# Mutants of a minibinder against an SGNH hydrolase-type esterase

The target was an SGNH hydrolase-type esterase domain-containing protein from saccharomyceta.

Target sequence: MFLGNTVVVALSLLQLWGVSAEDKVKIMPLGDSITGNPGCWRALLWKKLQDNNIKNTDFVGTQKAQGCGFDYDGENEGHGGMLAADIASQNLLDVWLKDTKPDIVMMHLGTNDAWSNRRPEDTIQAFDKLVDQMRSSKDTMKILVAQIIPLNPDGCPECGRRVETLNNAVMEWAPTKSNDKSSITVVDCHKDFDVKAMTRDGVHPNDKGDERLANAWYEPLAKAIKG

Starting binder: MSEREREREERFEDFVRELKGFLNQLLWYARQFEKLLNRLEKSGDGEERRELMEGMARYAEGIVDHLVSIVLFIRRYIRENP

A model of the two together, with the target as the first chain:
């Protein structure tokens, strides 16, 4: 009897279901208004992944966004006005992770902490707690932490220096928290980001800023997806 | 002043500083909204008007976000420092 006919049919059905349903890498874009309102750099990043045949991706989050000129995977965890300190202290990330179960978190937080003049060591302590929460959700979580984009709103001449201080602290902290099972990669979103040319208001990316930010994330994220 | 009293006073000073930060950010969003509204009043181009109104909606969302943060921040402090 032709064992190959039975095996071929069964394998073909299993392959279709297994490939389409269970192979996507879940990626949470965690942030504030720069990530979620609407955060079109995420749309450009998603398109760049698709255009480079990295299609096994699923952006996840409790928030949704569209309106960036084309259809894209708009799920995210961008919460306008949120401080990293408050997300950590109120355990909000635990709730979001239970619903979304990402494999990768790409975090751009600290803008509002710096703007509110929170001490950078307190912001780093919040990042440390957020990483613990990510690892409680998935002990092999791949974590991408931004050195965040420059900040120059009217009325805060010191915000740029506060961001640089925080970004330096991120560089010092991340290696001490990273481990082989659950790596922390620092992503330099600050370098070559011209706040005057690349934001609409000293805070939120314009079209040029969205392109720059998407490009900053692309290679680290593509590498994390591929393993 | 005891060490406990000093620590409590430091928490209050931090609270006030951070609350001023939230308020300053709220007022900044309101000023951005006002800038766009002034431009909208002077605009005669339909595409420009739509873009201005969408920007205003985003700044209004920022105002709402910061009002919520202020309320939650104050209530948390009161709860933790009875």
């Amino acid at each position: 009897m032709f064992l190959g006919n039975t095996v071929v049919v069964a394998l073909s059905l299993l392959q279709l279901w297994g490939v389409s349903a269970e192979d996507k890498v879940k990626i949470m874009p965690l942030g504030d208004s720069i990530t979620g309102n609407p955060g079109c750099w995420r749309a450009l990043l998603w398109k760049k992944l698709q255009d480079n045949n990295i299609k096994n991706t699923d952006f996840v989050g409790t928030q949704k966004a569209q309106g960036c000129g084309f259809d894209y995977d708009g799920e995210n965890e961008g919460h306008g006005g949120m401080l990293a300190a408050d997300i950590a202290s109120q355990n909000l990330l635990d709730v979001w992770l239970k619903d979304t179960k990402p494999d990768i978190v790409m975090m751009h937080l600290g803008t509002n902490d710096a703007w509110s003049n929170r001490r950078p060591e307190d912001t780093i302590q919040a990042f440390d707690k957020l990483v613990d929460q990510m690892r409680s959700s998935k002990d092999t979580m791949k974590i991408l932490v931004a050195q965040i984009i420059p900040l120059n709103p009217d009325g805060c001449p010191e915000c740029g220096r506060r961001v640089e201080t925080l970004n330096n602290a991120v560089m010092e902290w991340a290696p001490t928290k990273s481990n082989d099972k659950s790596s922390i990669t620092v992503v330099d979103c600050h370098k070559d980001f011209d706040v005057k040319a690349m934001t609409r208001d000293g805070v939120h990316p314009n079209d040029k800023g969205d392109e720059r930010l998407a490009n900053a994330w692309y290679e680290p994220l593509a590498k994390a997806i591929k393993g | 002043m005891s060490e406990r009293e000093r620590e409590r006073e430091e928490r209050f000073e931090d609270f006030v500083r951070e609350l001023k930060g939230f308020l300053n950010q709220l007022l900044w969003y309101a000023r951005q909204f006002e800038k766009l509204l002034n431009r909208l009043e002077k605009s005669g181009d339909g595409e420009e008007r739509r873009e201005l109104m969408e920007g205003m909606a985003r700044y209004a969302e920022g105002i709402v976000d910061h009002l919520v943060s202020i309320v939650l921040f104050i209530r948390r402090y009161i709860r933790e420092n009875p």

Every structure and binding outcome described here came from computation, and none was measured experimentally.

1. Binder glycine 21 to serine, tryptophan 28 to lysine and tyrosine 29 to asparagine gave far weaker predicted binding than the starting design, the first incumbent. Binder Trp28 had nestled among target Trp115, Pro153, Asp154, Asp201, Val203 and His204. Its neighbour Tyr29 had also met Trp115 and hydrogen-bonded to His204, while Gly21 only grazed target Ser116. The mutant could not be placed reliably, probably because flexible or small polar side chains could not replace two broad aromatic surfaces.

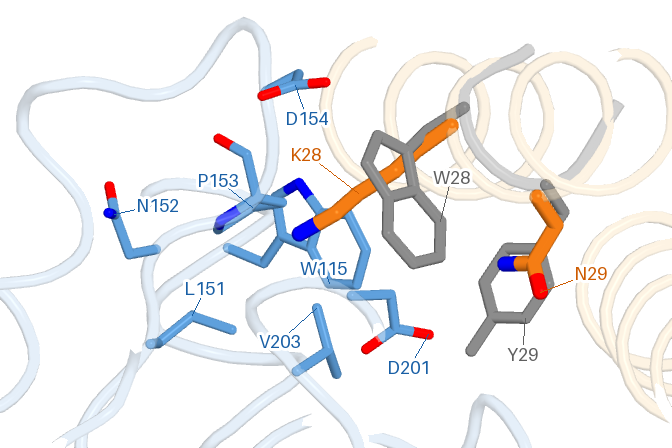
Tryptophan 28 to lysine and tyrosine 29 to asparagine, overlaid on the incumbent's pose near target Trp115, Pro153 and Val203, with old side chains gray, new ones orange and target residues blue. Dashes in these pictures mark polar contacts in a single prediction; the text counts only contacts that most of the models share.

2. Changing binder lysine 35 to serine and tyrosine 59 to serine was expected to reduce affinity sharply. Lys35 had formed a salt bridge with target Asp154, and Tyr59 had leaned on and hydrogen-bonded to target Asp201. No dependable complex emerged, and serine was presumably too short to reach either carboxylate.

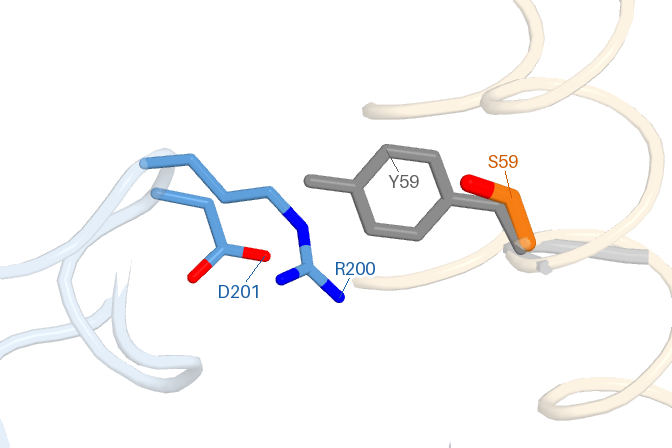
Tyrosine 59 to serine, overlaid near target Arg200 and Asp201.

3. With binder aspartate 14 to glutamate, arginine 31 to aspartate and glutamine 32 to leucine, predicted binding was much weaker. Asp14 had paired with target Arg119, while Arg31 and Gln32 had brushed target Asp154 and Asp201, respectively. The mutant's placement was uncertain, but an acid and a hydrocarbon may have been poor neighbours for those two aspartates.

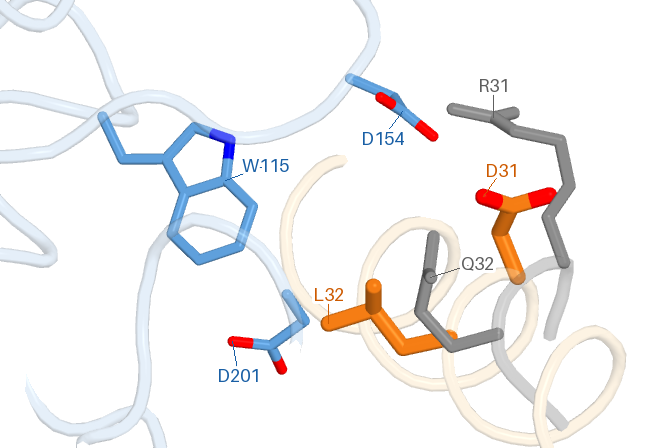
Glutamine 32 to leucine and arginine 31 to aspartate, with target Trp115, Asp154 and Asp201.

4. Binder aspartate 14 to alanine, glutamate 18 to methionine and histidine 66 to leucine greatly reduced expected affinity. The binder adopted a different pose, without the salt bridges from positions 14 and 18 to target Arg119 and Arg118. Met18 lay against target Asn112, Trp115 and Ser116, while Ala14 and Leu66 made only glancing contact. The new packing apparently did not repay the lost charge pairs.

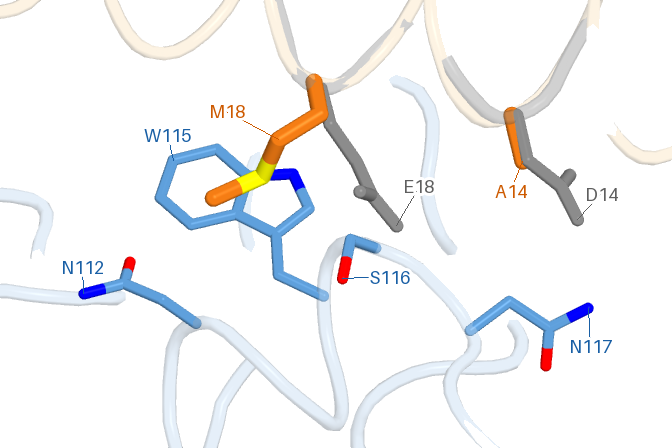
Glutamate 18 to methionine and aspartate 14 to alanine near target Asn112, Trp115 and Ser116, with the incumbent overlaid on the mutant's pose.

5. A mutant combining binder glutamine 25 to aspartate, lysine 35 to tyrosine and arginine 58 to tyrosine was predicted to bind far more weakly. Gln25 had rested on target Trp115 and hydrogen-bonded to Ser116, and Arg58 had contacted target Asn37. No trustworthy pose was found. A carboxylate beside the tryptophan ring and the loss of Lys35's salt bridge were both plausible costs.

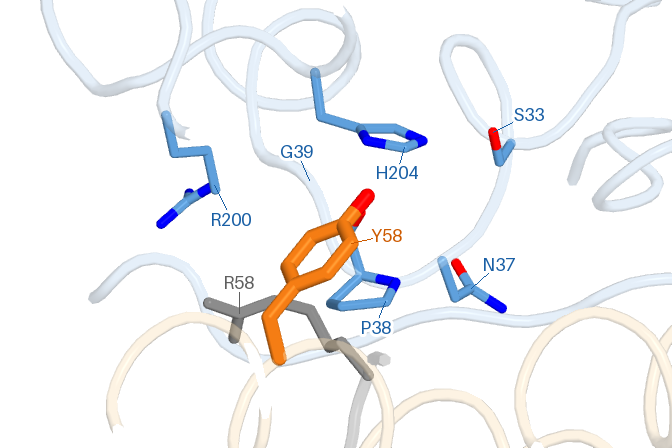
Arginine 58 to tyrosine, with target Asn37, Pro38 and Arg200.

6. Binder aspartate 14 to serine, glycine 21 to asparagine and arginine 76 to glutamate weakened predicted binding severely. Arg76 had formed a salt bridge with target Asp86 and a hydrogen bond with Ser89. Glutamate there would probably repel Asp86, and Ser14 offered no charge to target Arg119, although the mutant's geometry remained unresolved.

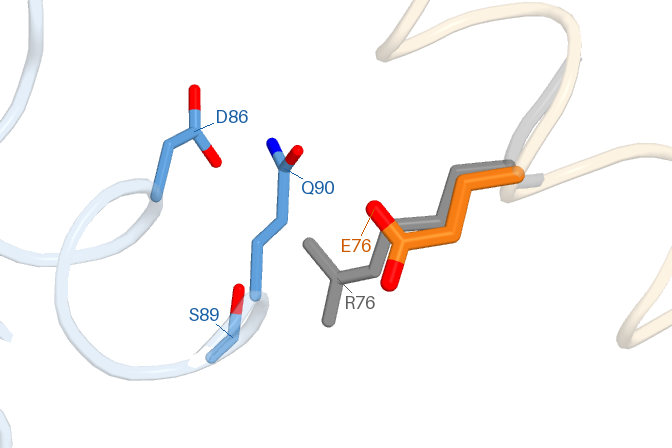
Arginine 76 to glutamate, overlaid near target Asp86, Ser89 and Gln90.

7. Mutating binder aspartate 14 to tryptophan and aspartate 65 to tyrosine was expected to reduce affinity greatly. Asp65 had sat against target Gly80, where the loop backbone may have left little room for a ring. Tryptophan also removed the charge facing target Arg119. Without a reliable pose, neither explanation could be checked.

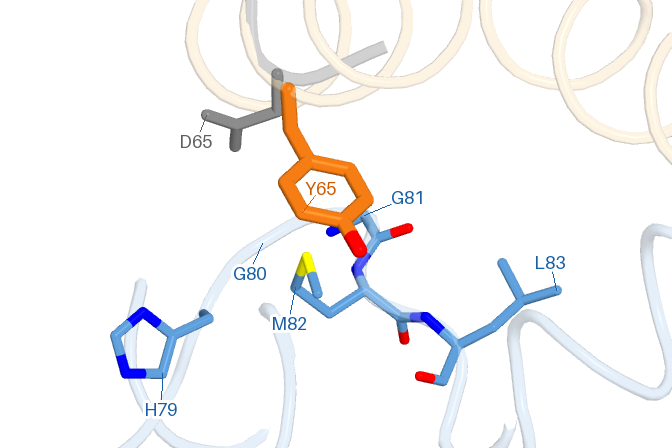
Aspartate 65 to tyrosine, overlaid near target Gly80, Gly81 and Met82.

8. For binder glutamate 18 to histidine with glutamine 25 to methionine, predicted binding was far weaker. His18 still touched target Arg118 but formed no salt bridge. Met25 gave up the hydrogen bond to target Ser116 and lay against Asn112 and Trp115. Either lost polar interaction could have mattered, and this mutant alone could not separate them.

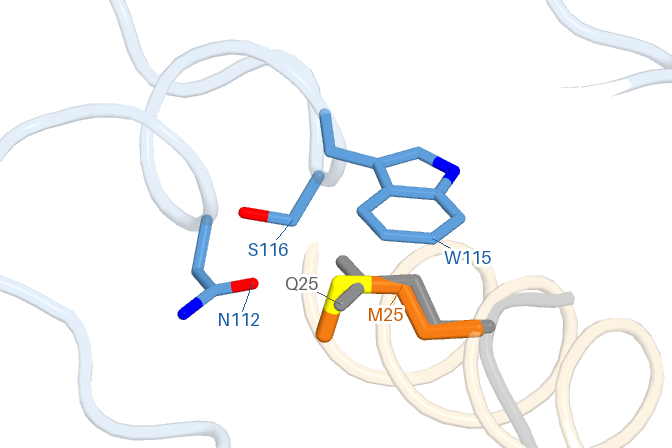
Glutamine 25 to methionine, with target Asn112, Trp115 and Ser116.

9. Binder arginine 17 to histidine and tyrosine 59 to asparagine brought a large fall in expected affinity. Arg17 had contacted target Asn117, close to the like charge of Arg119. The mutant had no well-defined placement. Any relief of repulsion was perhaps outweighed by shorter side chains failing to reach target Asn117 and Asp201.

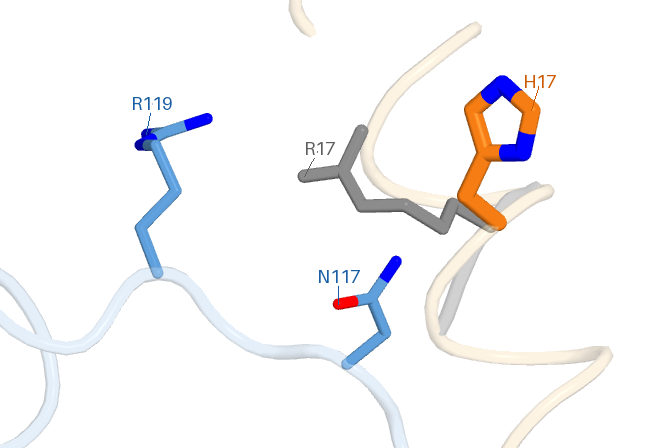
Arginine 17 to histidine, overlaid near target Asn117 and Arg119.

10. Together, binder glutamate 18 to aspartate, lysine 35 to glutamate and tyrosine 59 to phenylalanine made predicted binding much weaker. The mutations shortened the acid paired with target Arg118, reversed the charge facing Asp154 and removed the hydroxyl available to Asp201. Each could have broken a polar link, but the modelled complex was too uncertain to show which.

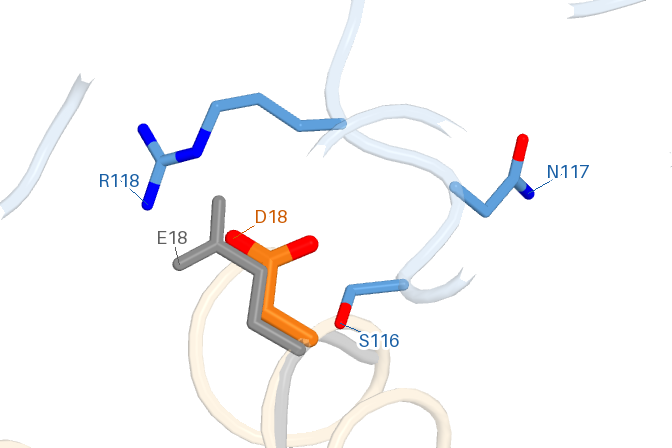
Glutamate 18 to aspartate, overlaid near target Ser116, Asn117 and Arg118.

11. Binder phenylalanine 22 to leucine, lysine 35 to tyrosine and tyrosine 59 to arginine were expected to reduce affinity steeply, leaving the starting design as incumbent. Phe22 had rested against target Leu83, and the mutant found no convincing pose. Although Arg59 might in principle have paired with target Asp201, the combination sacrificed the original rings at positions 22 and 59 and the positive charge facing target Asp154.

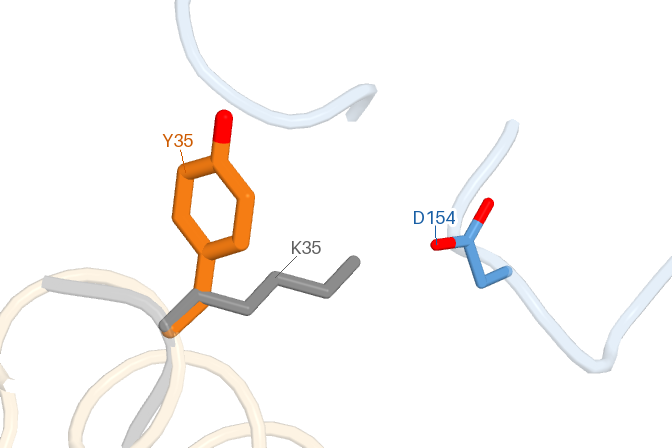
Lysine 35 to tyrosine, overlaid near target Asp154.

12. With binder glutamine 25 to methionine and histidine 66 to threonine, predicted binding was far stronger, and both mutations entered the incumbent. Met25 spread across target Asn112, Trp115 and Ser116, whereas Thr66 lost histidine's faint contact with target Gly81. Elsewhere, binder Glu18 and Phe22 gained packing against target Arg118 and Ser116, respectively. Binder Asn24 hydrogen-bonded to the backbone of target Gly155, although Tyr29 lost its hydrogen bond to target His204. Methionine's flexible, nonpolar chain plausibly suited the tryptophan surface, though its effect was not isolated. The result suggested that mutant 8, which also carried Met25, had suffered from losing Glu18.

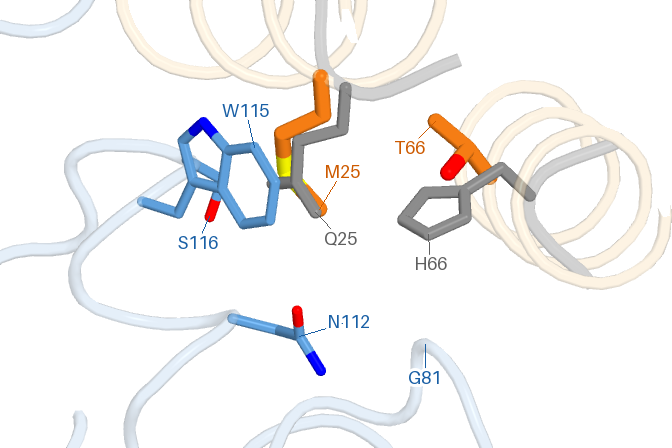
Glutamine 25 to methionine and histidine 66 to threonine, with target Gly81, Asn112, Trp115 and Ser116.

13. Binder phenylalanine 22 to arginine, threonine 66 to histidine and serine 69 to glutamine were expected to enhance affinity, and this mutant became the incumbent. Arg22 kept the contact with target Leu83, lost that with Ser116 and added a salt bridge to Asp86. The restored His66 settled against target Gly81. Where Ser69 had only skimmed the surface, Gln69 reached target Met82 and Asp86 and hydrogen-bonded to Gln90. Binder Tyr29 regained its hydrogen bond, while Asn24 lost its own. Long side chains with polar tips seemed to suit this patch by supplying both packing and polar partners, but no single mutation could be credited.

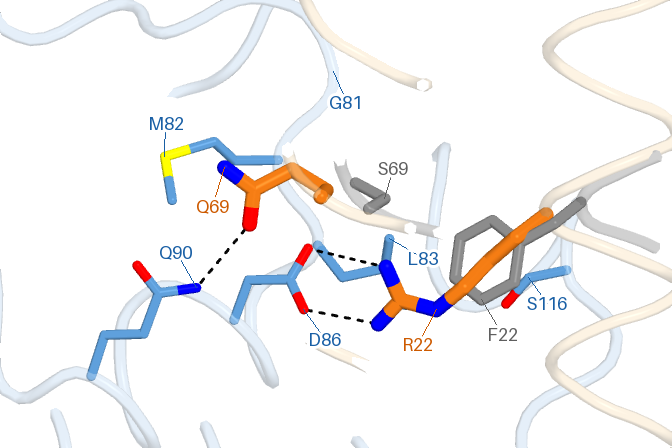
Serine 69 to glutamine and phenylalanine 22 to arginine, with target Met82, Leu83, Asp86 and Gln90.

14. Changing binder arginine 17 to isoleucine, arginine 22 to histidine and leucine 72 to tyrosine left predicted binding far weaker than the incumbent's. Arg17 had hydrogen-bonded to the backbone of target Asn117, Arg22 had paired with target Asp86, and Leu72 had scarcely reached target Gln90. The mutant could not be positioned with confidence. Losing both arginines' polar interactions was a likely cause, though added bulk at position 72 may have contributed.

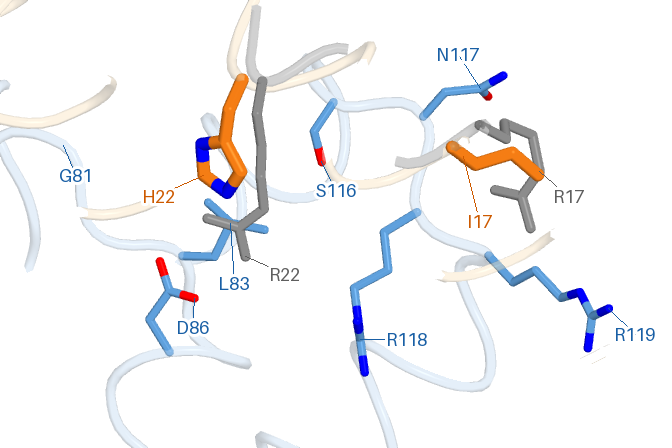
Arginine 22 to histidine and arginine 17 to isoleucine, overlaid near target Leu83, Asp86, Asn117 and Arg119.

15. Binder methionine 53 to glutamate and arginine 58 to glutamate left expected affinity essentially unchanged, and neither was kept. Position 53 made no lasting target contact in either form. Glu58 exchanged arginine's contact with target Asn37 for a salt bridge to Arg200. The gain and loss may have cancelled, since an ion pair must also pay for stripping water from its charges.

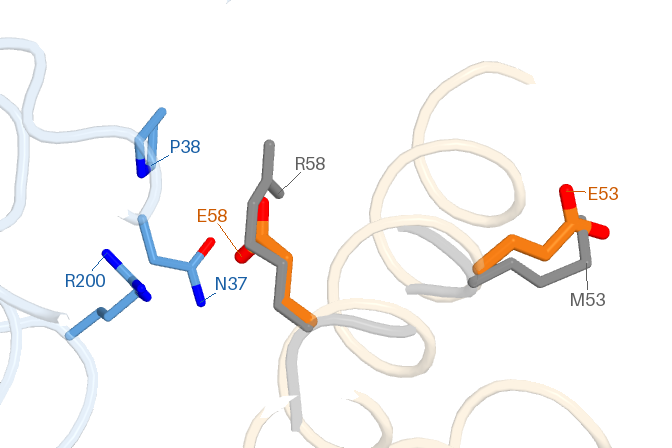
Arginine 58 to glutamate and methionine 53 to glutamate, with target Asn37, Pro38 and Arg200.

16. With binder arginine 17 to threonine, tyrosine 29 to lysine and lysine 35 to aspartate, predicted binding was much weaker. Thr17 still touched target Asn117 but lacked the backbone hydrogen bond. Lys29 abandoned target Trp115 and His204, merely brushing Gly81, and Asp35 made no stable contact in place of the bridge to target Asp154. Binder Met25, Asp65 and His66 also lost contacts, suggesting a wider loosening of the interface.

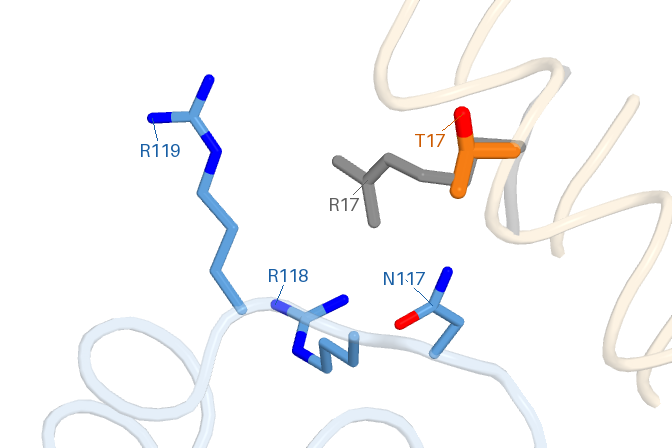
Arginine 17 to threonine, with target Asn117, Arg118 and Arg119.

The best design overall was mutant 13, with a confidently modelled interface and far stronger predicted binding than the start. Its net mutations were phenylalanine 22 to arginine, glutamine 25 to methionine and serine 69 to glutamine.

Final binder: MSEREREREERFEDFVRELKGRLNMLLWYARQFEKLLNRLEKSGDGEERRELMEGMARYAEGIVDHLVQIVLFIRRYIRENP

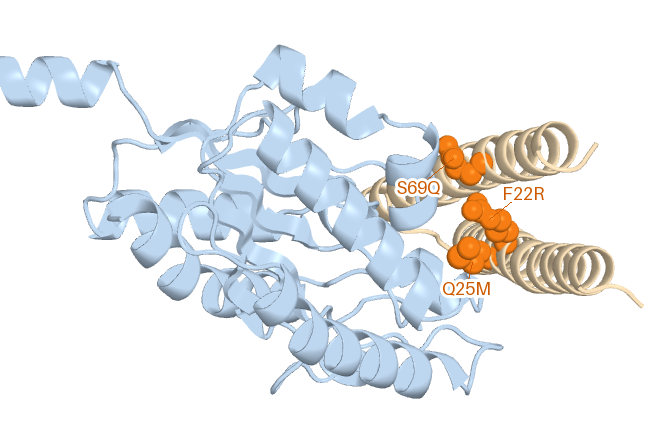
The whole final complex, with the target pale blue, the binder pale orange and side chains that differ from the start as orange spheres.

The predictions favored a binder with aromatic Trp28 and Tyr29 against target Trp115 and His204, flanked by a flexible, nonpolar Met25. Around this centre they favored complementary charges: acids at binder positions 14 and 18 for target Arg119 and Arg118, lysine at 35 for target Asp154, and arginine at 22 for target Asp86. Binder Arg17, Tyr59, Gln69 and Arg76 supplied hydrogen bonds to target Asn117, Asp201, Gln90 and Ser89, respectively, while positions 53 and 58 tolerated glutamate. Because mutations always came in groups, these individual preferences remained inferences. The predictions argued against combinations that removed the central rings, shortened the hydrogen-bonding side chains, or neutralized or reversed the paired charges.